The target is the bacterial small ribosomal subunit protein uS17.

Target sequence: MSESAPTTPERNARKVREGIVSSDKMDRTAVVTVTERVRHTLYNKTVQRSKRLYVHDENNELKVGDRVRVMETRPLSKLKRWRVVEVVERAR

Starting binder sequence: GFEEEIEDLREEAIQVMGLFMDMGSENLLREFFKDVRKELSSLHMRILRMFFKELYHENEEELNKDSRLKRTAKRVFRKNGIDVDQ

Co-folded model of the target and the binder:
């Protein structure tokens, strides 16, 4: 019996995304562009889509080009919020 | 398609409104609207304005608790074609 059994995925777990900072001109807010692959049923092929996430950046420390991992802070809230969990790679 | 684009706009509006209500930043709202005006079609802008009007009313109880926040939202929205009193 393997004891590295897979854990049951958390329902309603806070979502985590990774993307590139595409704008840092907003007050205490960075725009992070996340690219995801989407299966297009009509063409039966995978296409890429980009979404913009608006991420709280209290100290204005994120700069365009930074690669970041962000997490949804209140998954059951009517208003969605994202915050930085990790800066994966600095642009500079 | 189009339906996915509209849902993306709704999600962006929800995020921006949430950050605004947390921070009260006029700059956040102004820069957002400035950016989307450059990128969105007239149709998408009309839909986005509708989303912000809806979000304002859905959150009016919380906005009523902070008169400065409420006034800021109304002022910036009006400058961007959103009259929440209409």
């Amino acid at each position: 019996m393997s004891e590295s059994a897979p854990t049951t995925p958390e329902r309603n777990a806070r979502k985590v995304r990774e993307g590139i900072v595409s704008s840092d001109k907003m007050d205490r807010t960075a725009v992070v562009t996340v690219t995801e692959r989407v299966r297009h049923t009509l063409y039966n092929k995978t296409v890429q889509r980009s979404k913009r996430l608006y991420v709280h950046d209290e100290n204005n420390e994120l700069k365009v080009g930074d690669r970041v991992r962000v997490m949804e802070t209140r998954p059951l809230s009517k208003l969605k919020r994202w915050r930085v969990v990790e800066v994966v790679e600095r642009a500079r | 398609g189009f339906e996915e684009e509209i849902e993306d706009l709704r999600e962006e509006a929800i995020q921006v409104m949430g950050l605004f209500m947390d921070m009260g930043s006029e700059n956040l709202l102004r820069e957002f609207f400035k950016d989307v005006r450059k990128e969105l079609s007239s149709l998408h802008m009309r839909i986005l304005r509708m989303f912000f009007k809806e979000l304002y009313h859905e959150n009016e109880e919380e906005l009523n608790k902070d008169s400065r926040l409420k006034r800021t939202a109304k002022r910036v929205f009006r400058k961007n074609g959103i009259d929440v009193d209409q």

Every structure here is computed, and every effect on binding is a model's judgement of the interface rather than a measurement.

How does Ile14→Leu/Met23→Thr alter the way the binder recognises the target? Both sit in the binder's first helix, where Ile14 rests against the target's Leu79 and Lys80, and Met23 against its Arg28 and His56.

Prediction: Recognition improves, and this variant becomes the template for further substitutions. Leu14 keeps the same partners, while Thr23 lies against the target's Arg28 and hydrogen-bonds to it through the binder's backbone. A shorter side chain may let the helix end settle against that target loop, though either substitution could be responsible.

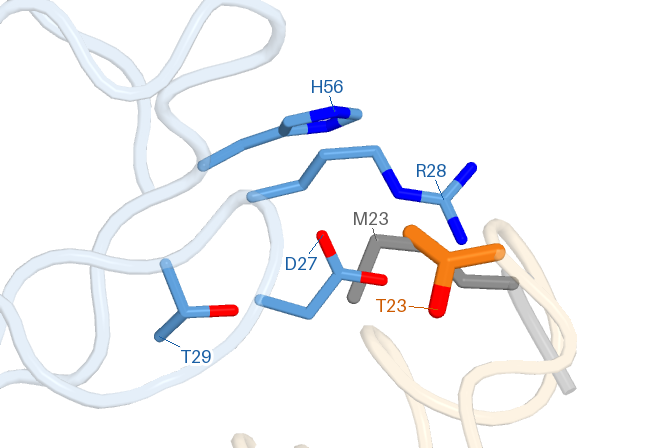
Met23→Thr beside the target's Asp27, Arg28, Thr29 and His56, with the old side chain gray, the new one orange and target residues blue. The close-ups each come from a single predicted structure, whose polar contacts are dashed; only those that persist from model to model count as bonds in the text.

Is Leu19→Glu/Glu31→Val a good or a bad idea for binding? The binder's Leu19 sits against the target's Thr29, Tyr54 and His56, and Glu31, in the second helix, leans on the target's Met26.

Prediction: A bad idea, with a steep drop in expected binding and no reliable placement of the binder. Putting a charge where leucine covers the target's strands is the likelier cost, but Val31 may contribute.

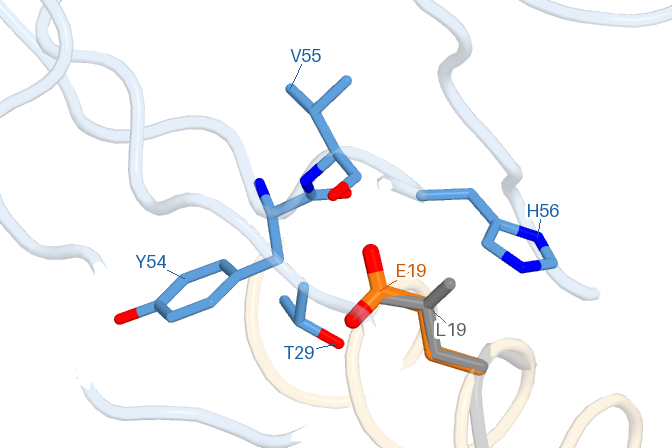
Leu19→Glu, laid onto the template's pose, near the target's Thr29, Tyr54, Val55 and His56.

Does Gln15→Asp/Met21→Ala leave binding intact? In the first helix, Gln15 nestles against the target's Leu53, Tyr54 and Trp82 and hydrogen-bonds to the Tyr54 backbone. Met21 only grazes the target's Leu79.

Prediction: No, binding is severely impaired, and the modelled arrangement becomes uncertain. Aspartate is shorter than glutamine and cannot donate a side-chain hydrogen bond, so it probably fails to engage the target's strand. The effect of Ala21 cannot be separated out.

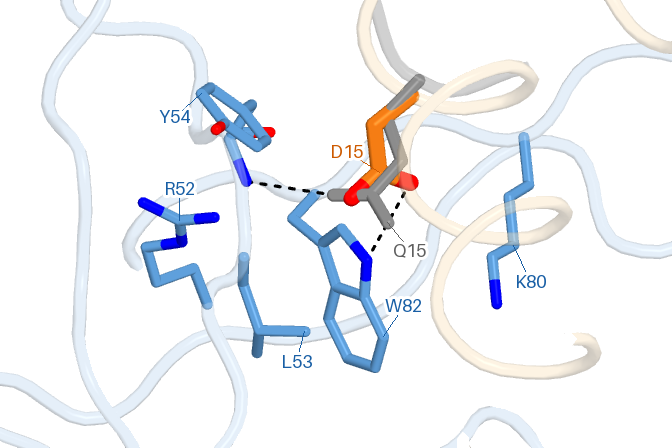
Gln15→Asp with the target's Leu53, Tyr54, Lys80 and Trp82.

Does Asn27→Tyr improve binding to the target? Near the start of the binder's second helix, Asn27 touches the target's Asp27 and hydrogen-bonds to its backbone.

Prediction: No, it makes binding much worse, leaving no trustworthy model of the complex. This lone substitution suggests that the spot needs a small polar group close to the target's backbone, a role that a bulky aromatic ring fills poorly.

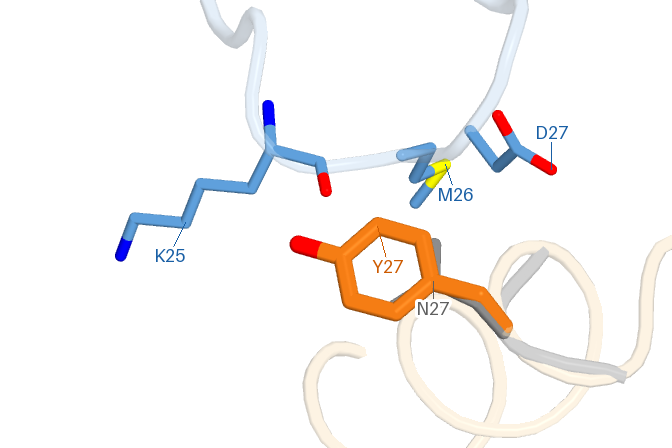
Asn27→Tyr, laid onto the template's pose, beside the target's Lys25, Met26 and Asp27.

What does Gln15→Arg/Leu19→Met do to recognition? The binder's Gln15 bonds to the backbone of the target's Tyr54, and Leu19, a turn along the helix, covers Thr29, Tyr54 and His56 on the target.

Prediction: Recognition worsens sharply, and the binder finds no convincing position. Arginine brings length and positive charge to a basic surface, while methionine trades a branched shape for a flexible chain. Either might spoil the fit.

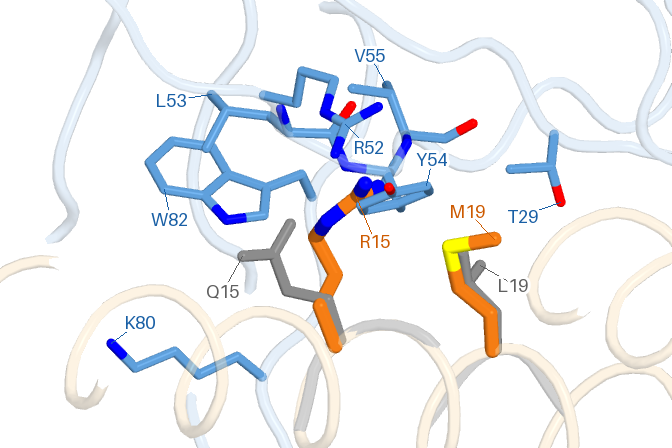
Gln15→Arg/Leu19→Met, laid onto the template's pose, with the target's Thr29, Leu53, Tyr54, Val55 and Trp82.

Would Glu12→Ser/Val16→Ile help or hurt binding? Both first-helix residues touch the target's Tyr54. Glu12 also hydrogen-bonds to it and forms a salt bridge with the target's Arg52.

Prediction: Neither, really. Binding holds steady, and the template stays as it is. Ser12 and Ile16 still touch Tyr54, but Glu12's polar links disappear, as does the hydrogen bond from the binder's Thr23. New contacts, from the binder's Gln15 to the target's Lys80 and from its Phe32 to the target's Met26, may compensate, or the lost bonds may be worth little.

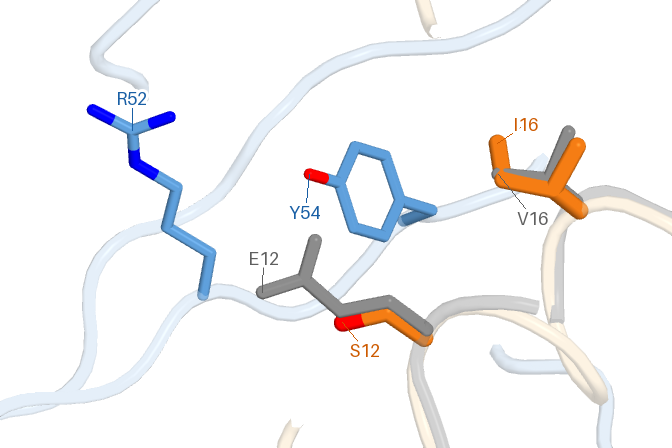
Glu12→Ser/Val16→Ile next to the target's Arg52 and Tyr54.

Does binding survive Leu14→Ile/Thr23→Gly? The binder's Leu14 meets the target's Leu79 and Lys80, while Thr23 touches the target's Arg28 and makes a backbone hydrogen bond to it.

Prediction: Binding is impaired, so the template is kept. Ile14 holds only Leu79, and Gly23 scarcely reaches Arg28. Thinner contact at both sites could explain the decline, and glycine may also loosen the end of the helix.

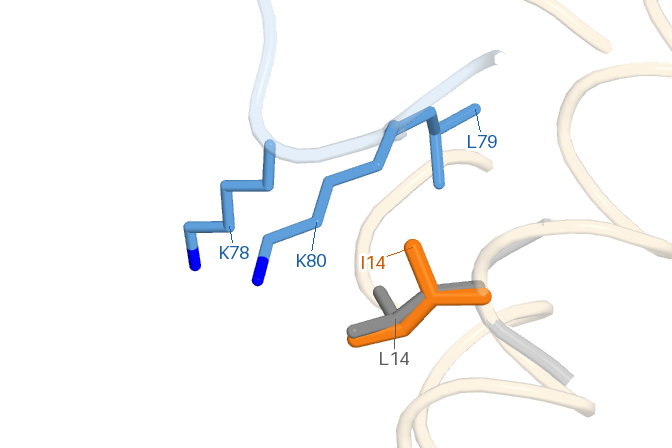
Leu14→Ile beside the target's Lys78, Leu79 and Lys80.

Does Leu19→Phe/Glu31→Lys strengthen binding? The binder's Leu19 fits against the target's Thr29, Tyr54 and His56, and Glu31 lies on the target's Met26.

Prediction: No, binding is far worse, and the complex cannot be modelled with any certainty. Phenylalanine is hydrophobic but may be too large for this site. Lys31 also reverses a charge near the target's Lys25, so the cause remains open.

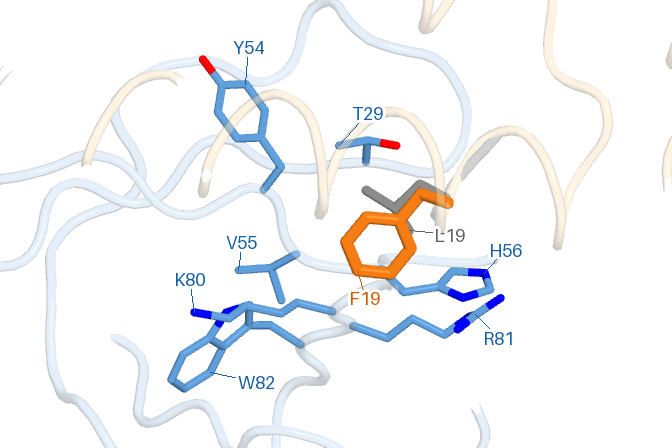
Leu19→Phe, laid onto the template's pose, among the target's Thr29, Tyr54, Val55, His56 and Trp82.

How does Met21→Trp affect recognition? This first-helix methionine makes only glancing contact with the target's Leu79.

Prediction: Recognition deteriorates greatly. Trp21 does settle against Leu79, while the binder's Leu14 loses the target's Lys80. The large ring may nudge that loop out of place, but these small shifts hardly explain so big a loss.

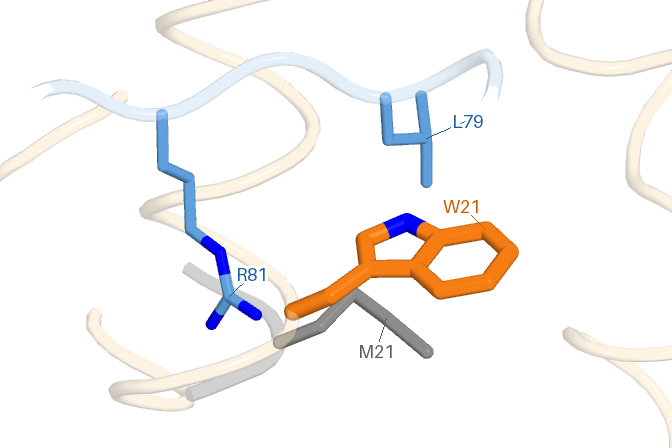
Met21→Trp near the target's Leu79 and Arg81.

Is Leu19→Ile/Val36→Met good or bad for binding? The binder's Leu19 contacts the target's Thr29, Tyr54 and His56, whereas Val36, in the second helix, has no consistent partner on the target.

Prediction: Good, affinity rises, and this variant is the new template. Ile19 keeps all three contacts and adds the target's Val55, while Met36 brushes its Arg52 and Tyr54. Isoleucine branches closer to the backbone, which plausibly matches the strand surface better, though Met36 may share the credit.

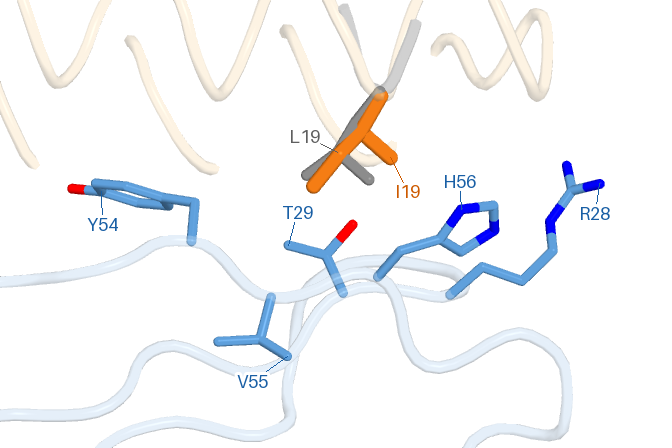
Leu19→Ile against the target's Thr29, Tyr54, Val55 and His56.

Is binding preserved with Ile19→Gln/Ser25→Leu? The binder's Ile19 covers the target's Thr29, Tyr54, Val55 and His56. Ser25, in the loop between the first two helices, hydrogen-bonds to the target's Asp27.

Prediction: No, it is greatly weakened. Gln19 hydrogen-bonds to the target's Thr29, His56 and Arg28 backbone but gives up Tyr54 and Val55. Leu25 touches the target's Asp27 and Arg28 without serine's bond, and the binder's Thr23 loses Arg28. The new polar links, including a salt bridge from the binder's Glu58 to the target's Lys78, apparently cannot repay these losses.

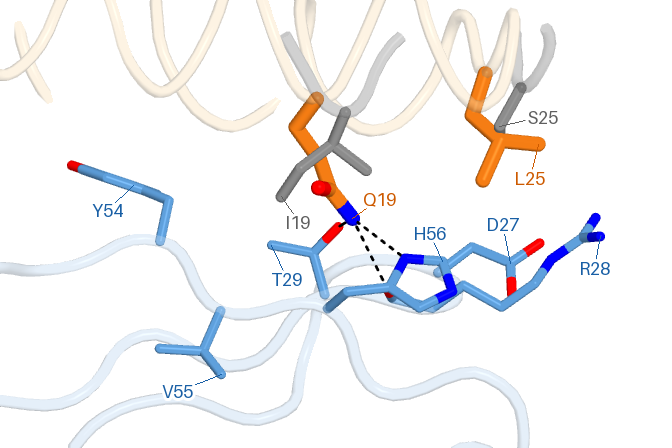
Ile19→Gln/Ser25→Leu with the target's Asp27, Arg28, Thr29, Tyr54 and His56.

Does Glu5→Leu/Leu28→Ser make for tighter binding? Glu5, early in the first helix, has no lasting contact with the target. Leu28, in the second, presses on the target's Met26 and Thr29.

Prediction: No, binding becomes much weaker. Leu5 stays clear of the target, and Ser28 only skims leucine's former partners. The binder's Ile19 also loses the target's His56, and its Asp35 loses a salt bridge to the target's Lys25. Removing hydrophobic bulk at position 28 is the more likely cause.

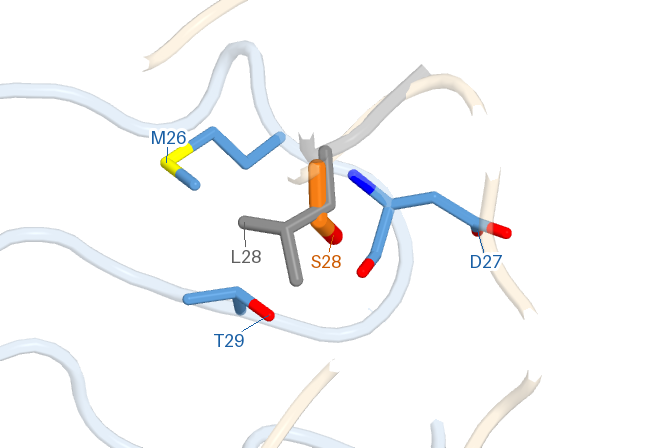
Leu28→Ser beside the target's Met26, Asp27 and Thr29.

How does His44→Lys change recognition of the target? His44 lies in the binder's third helix and makes no steady contact with the target.

Prediction: Recognition improves, and Lys44 is carried forward in the template. It has no regular target partner either, so the contacts do not explain the gain. Lysine favors helices more than histidine does and might steady the binder's own fold.

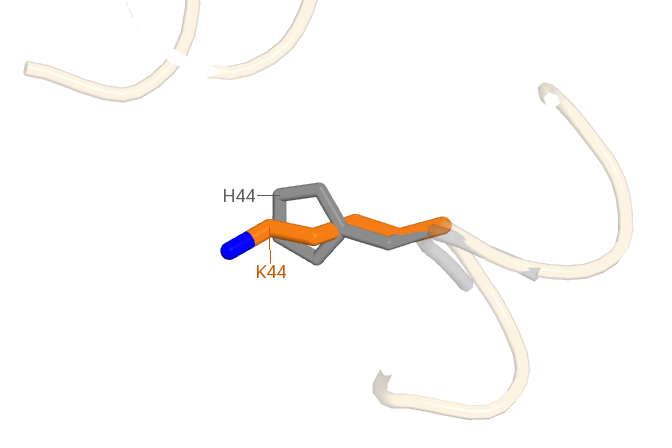
His44→Lys, with no target residue near enough to be drawn.

Is Ile19→Thr/Ser25→Ile a help or a hindrance? The binder's Ile19 spans the target's Thr29, Tyr54, Val55 and His56, and its loop residue Ser25 hydrogen-bonds to the target's Asp27.

Prediction: A hindrance, with a large fall in binding. Thr19 makes only faint contact with the target's Thr29, Tyr54 and Arg81, and Ile25 lies on its Asp27 and Arg28 without a hydrogen bond. The binder's Leu28 also slips off the target's Met26. Threonine branches like isoleucine but is smaller and polar, so branching alone may not suffice, although the loss of Ser25 could matter as much.

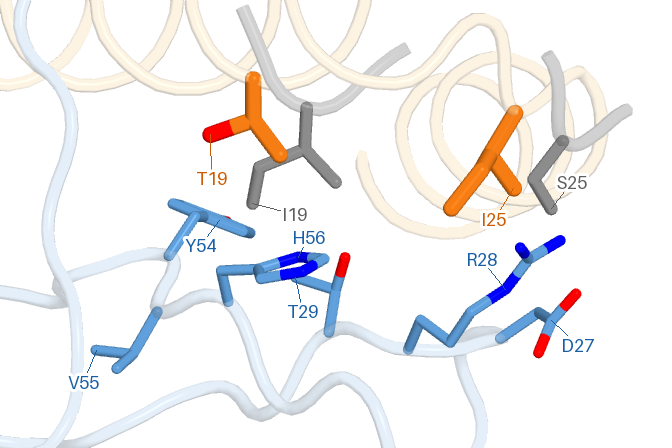
Ile19→Thr/Ser25→Ile near the target's Asp27, Arg28, Thr29 and Tyr54.

Does Asp22→Pro leave binding undisturbed? Asp22, late in the binder's first helix, forms a salt bridge with the target's Arg81.

Prediction: No, it impairs binding. Pro22 hardly reaches Arg81, and the binder's Glu12 sits less closely on the target's Arg52. Proline both removes the charge and tends to disrupt a helix, and either effect could account for the loss.

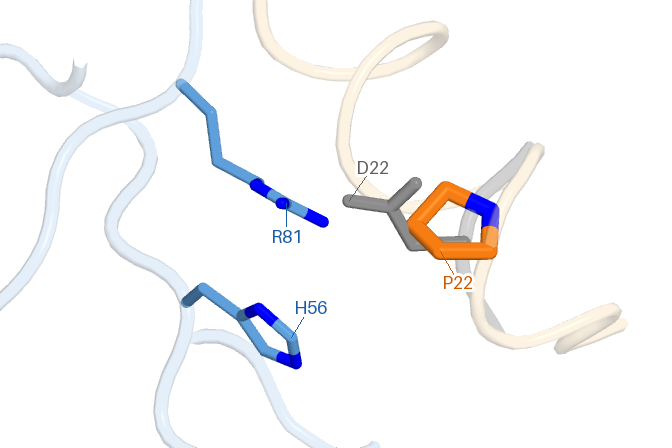
Asp22→Pro with the target's His56 and Arg81.

Does Ile19→Leu/Thr23→Ile improve binding? The binder's Ile19 lies across the target's Thr29, Tyr54, Val55 and His56. Thr23 touches the target's Arg28 and His56, with a backbone hydrogen bond to Arg28.

Prediction: No, it makes binding worse. Leu19 gives up Val55, and Ile23 keeps both neighbours but not the hydrogen bond. Gains elsewhere, such as a bond from the binder's Gln15 to the target's Trp82, do not seem to compensate. This fits a preference for Ile19 and Thr23 without isolating either.

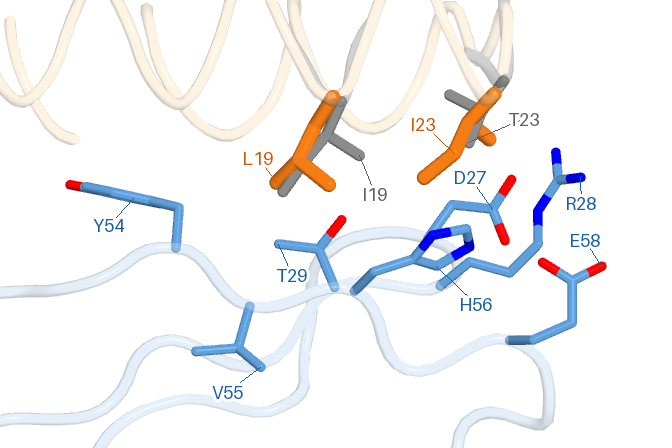
Ile19→Leu/Thr23→Ile beside the target's Arg28, Thr29, Tyr54, Val55 and His56.

How does Asp8→Glu/Phe32→Met alter recognition? Asp8, in the binder's first helix, forms a salt bridge with the target's Arg49. Phe32, in the second, rests on the target's Met26 and Tyr54.

Prediction: Recognition worsens substantially. Glu8 abandons Arg49 for the target's Lys51, and Met32 keeps phenylalanine's partners. The binder's Asp35 gains a salt bridge to the target's Arg52, but Ile19 loses the target's Thr29, Val55 and His56. A longer acid or a missing ring may shift the binder enough to open this central patch.

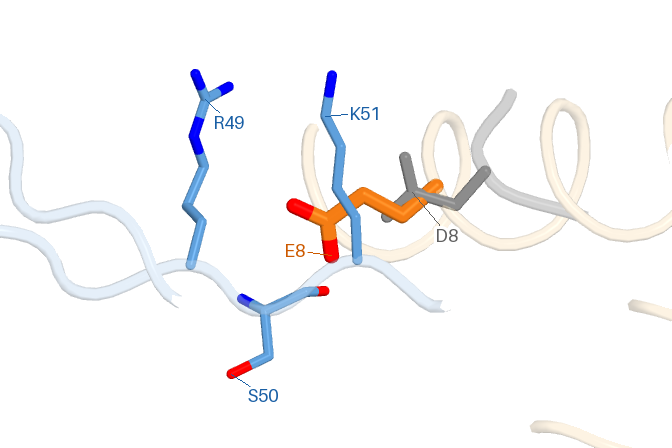
Asp8→Glu near the target's Arg49, Ser50 and Lys51.

Which design comes out best overall? It is the template carrying Ile14→Leu/Leu19→Ile/Met23→Thr/Val36→Met/His44→Lys. It is predicted to bind far better than the starting design, and its interface is modelled with confidence.

Final binder sequence: GFEEEIEDLREEALQVMGIFMDTGSENLLREFFKDMRKELSSLKMRILRMFFKELYHENEEELNKDSRLKRTAKRVFRKNGIDVDQ

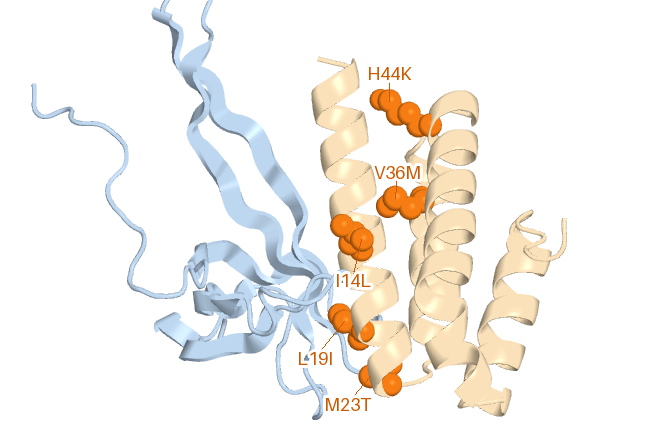
The whole final complex, with the target pale blue, the binder pale orange and the side chains that differ from the start as orange spheres.

What does this target want from a binder? The predictions favor close hydrophobic packing around the target's Tyr54, Thr29 and Met26, supplied by the binder's Ile19, Leu28 and Phe32, with valine or isoleucine at 16. Position 19 appears to need a medium-sized, branched hydrocarbon. Variants with charged, polar, aromatic or unbranched residues there all fare poorly, though each carries a second substitution.

Around that core, the predictions favor neutral polar groups of the proper reach: the binder's Gln15 for the target's Tyr54 backbone, and Ser25 and Asn27 for the target's Asp27. Thr23 suits the target's Arg28, and Leu14 its Leu79. Acidic binder residues complement the basic rim, with Asp8, Asp22 and Asp35 pairing with the target's Arg49, Arg81 and Lys25 respectively, while the salt bridge from Glu12 looks more dispensable. Met36 belongs to a favored pair of substitutions, and Lys44 seems to help indirectly.

The predictions argue against large rings at binder positions 21 and 27, proline at 22, charge at 15, a small polar residue at 28 and bulky hydrophobic residues at 25. Extra contacts are not expected to pay when they come at the cost of the packing around position 19.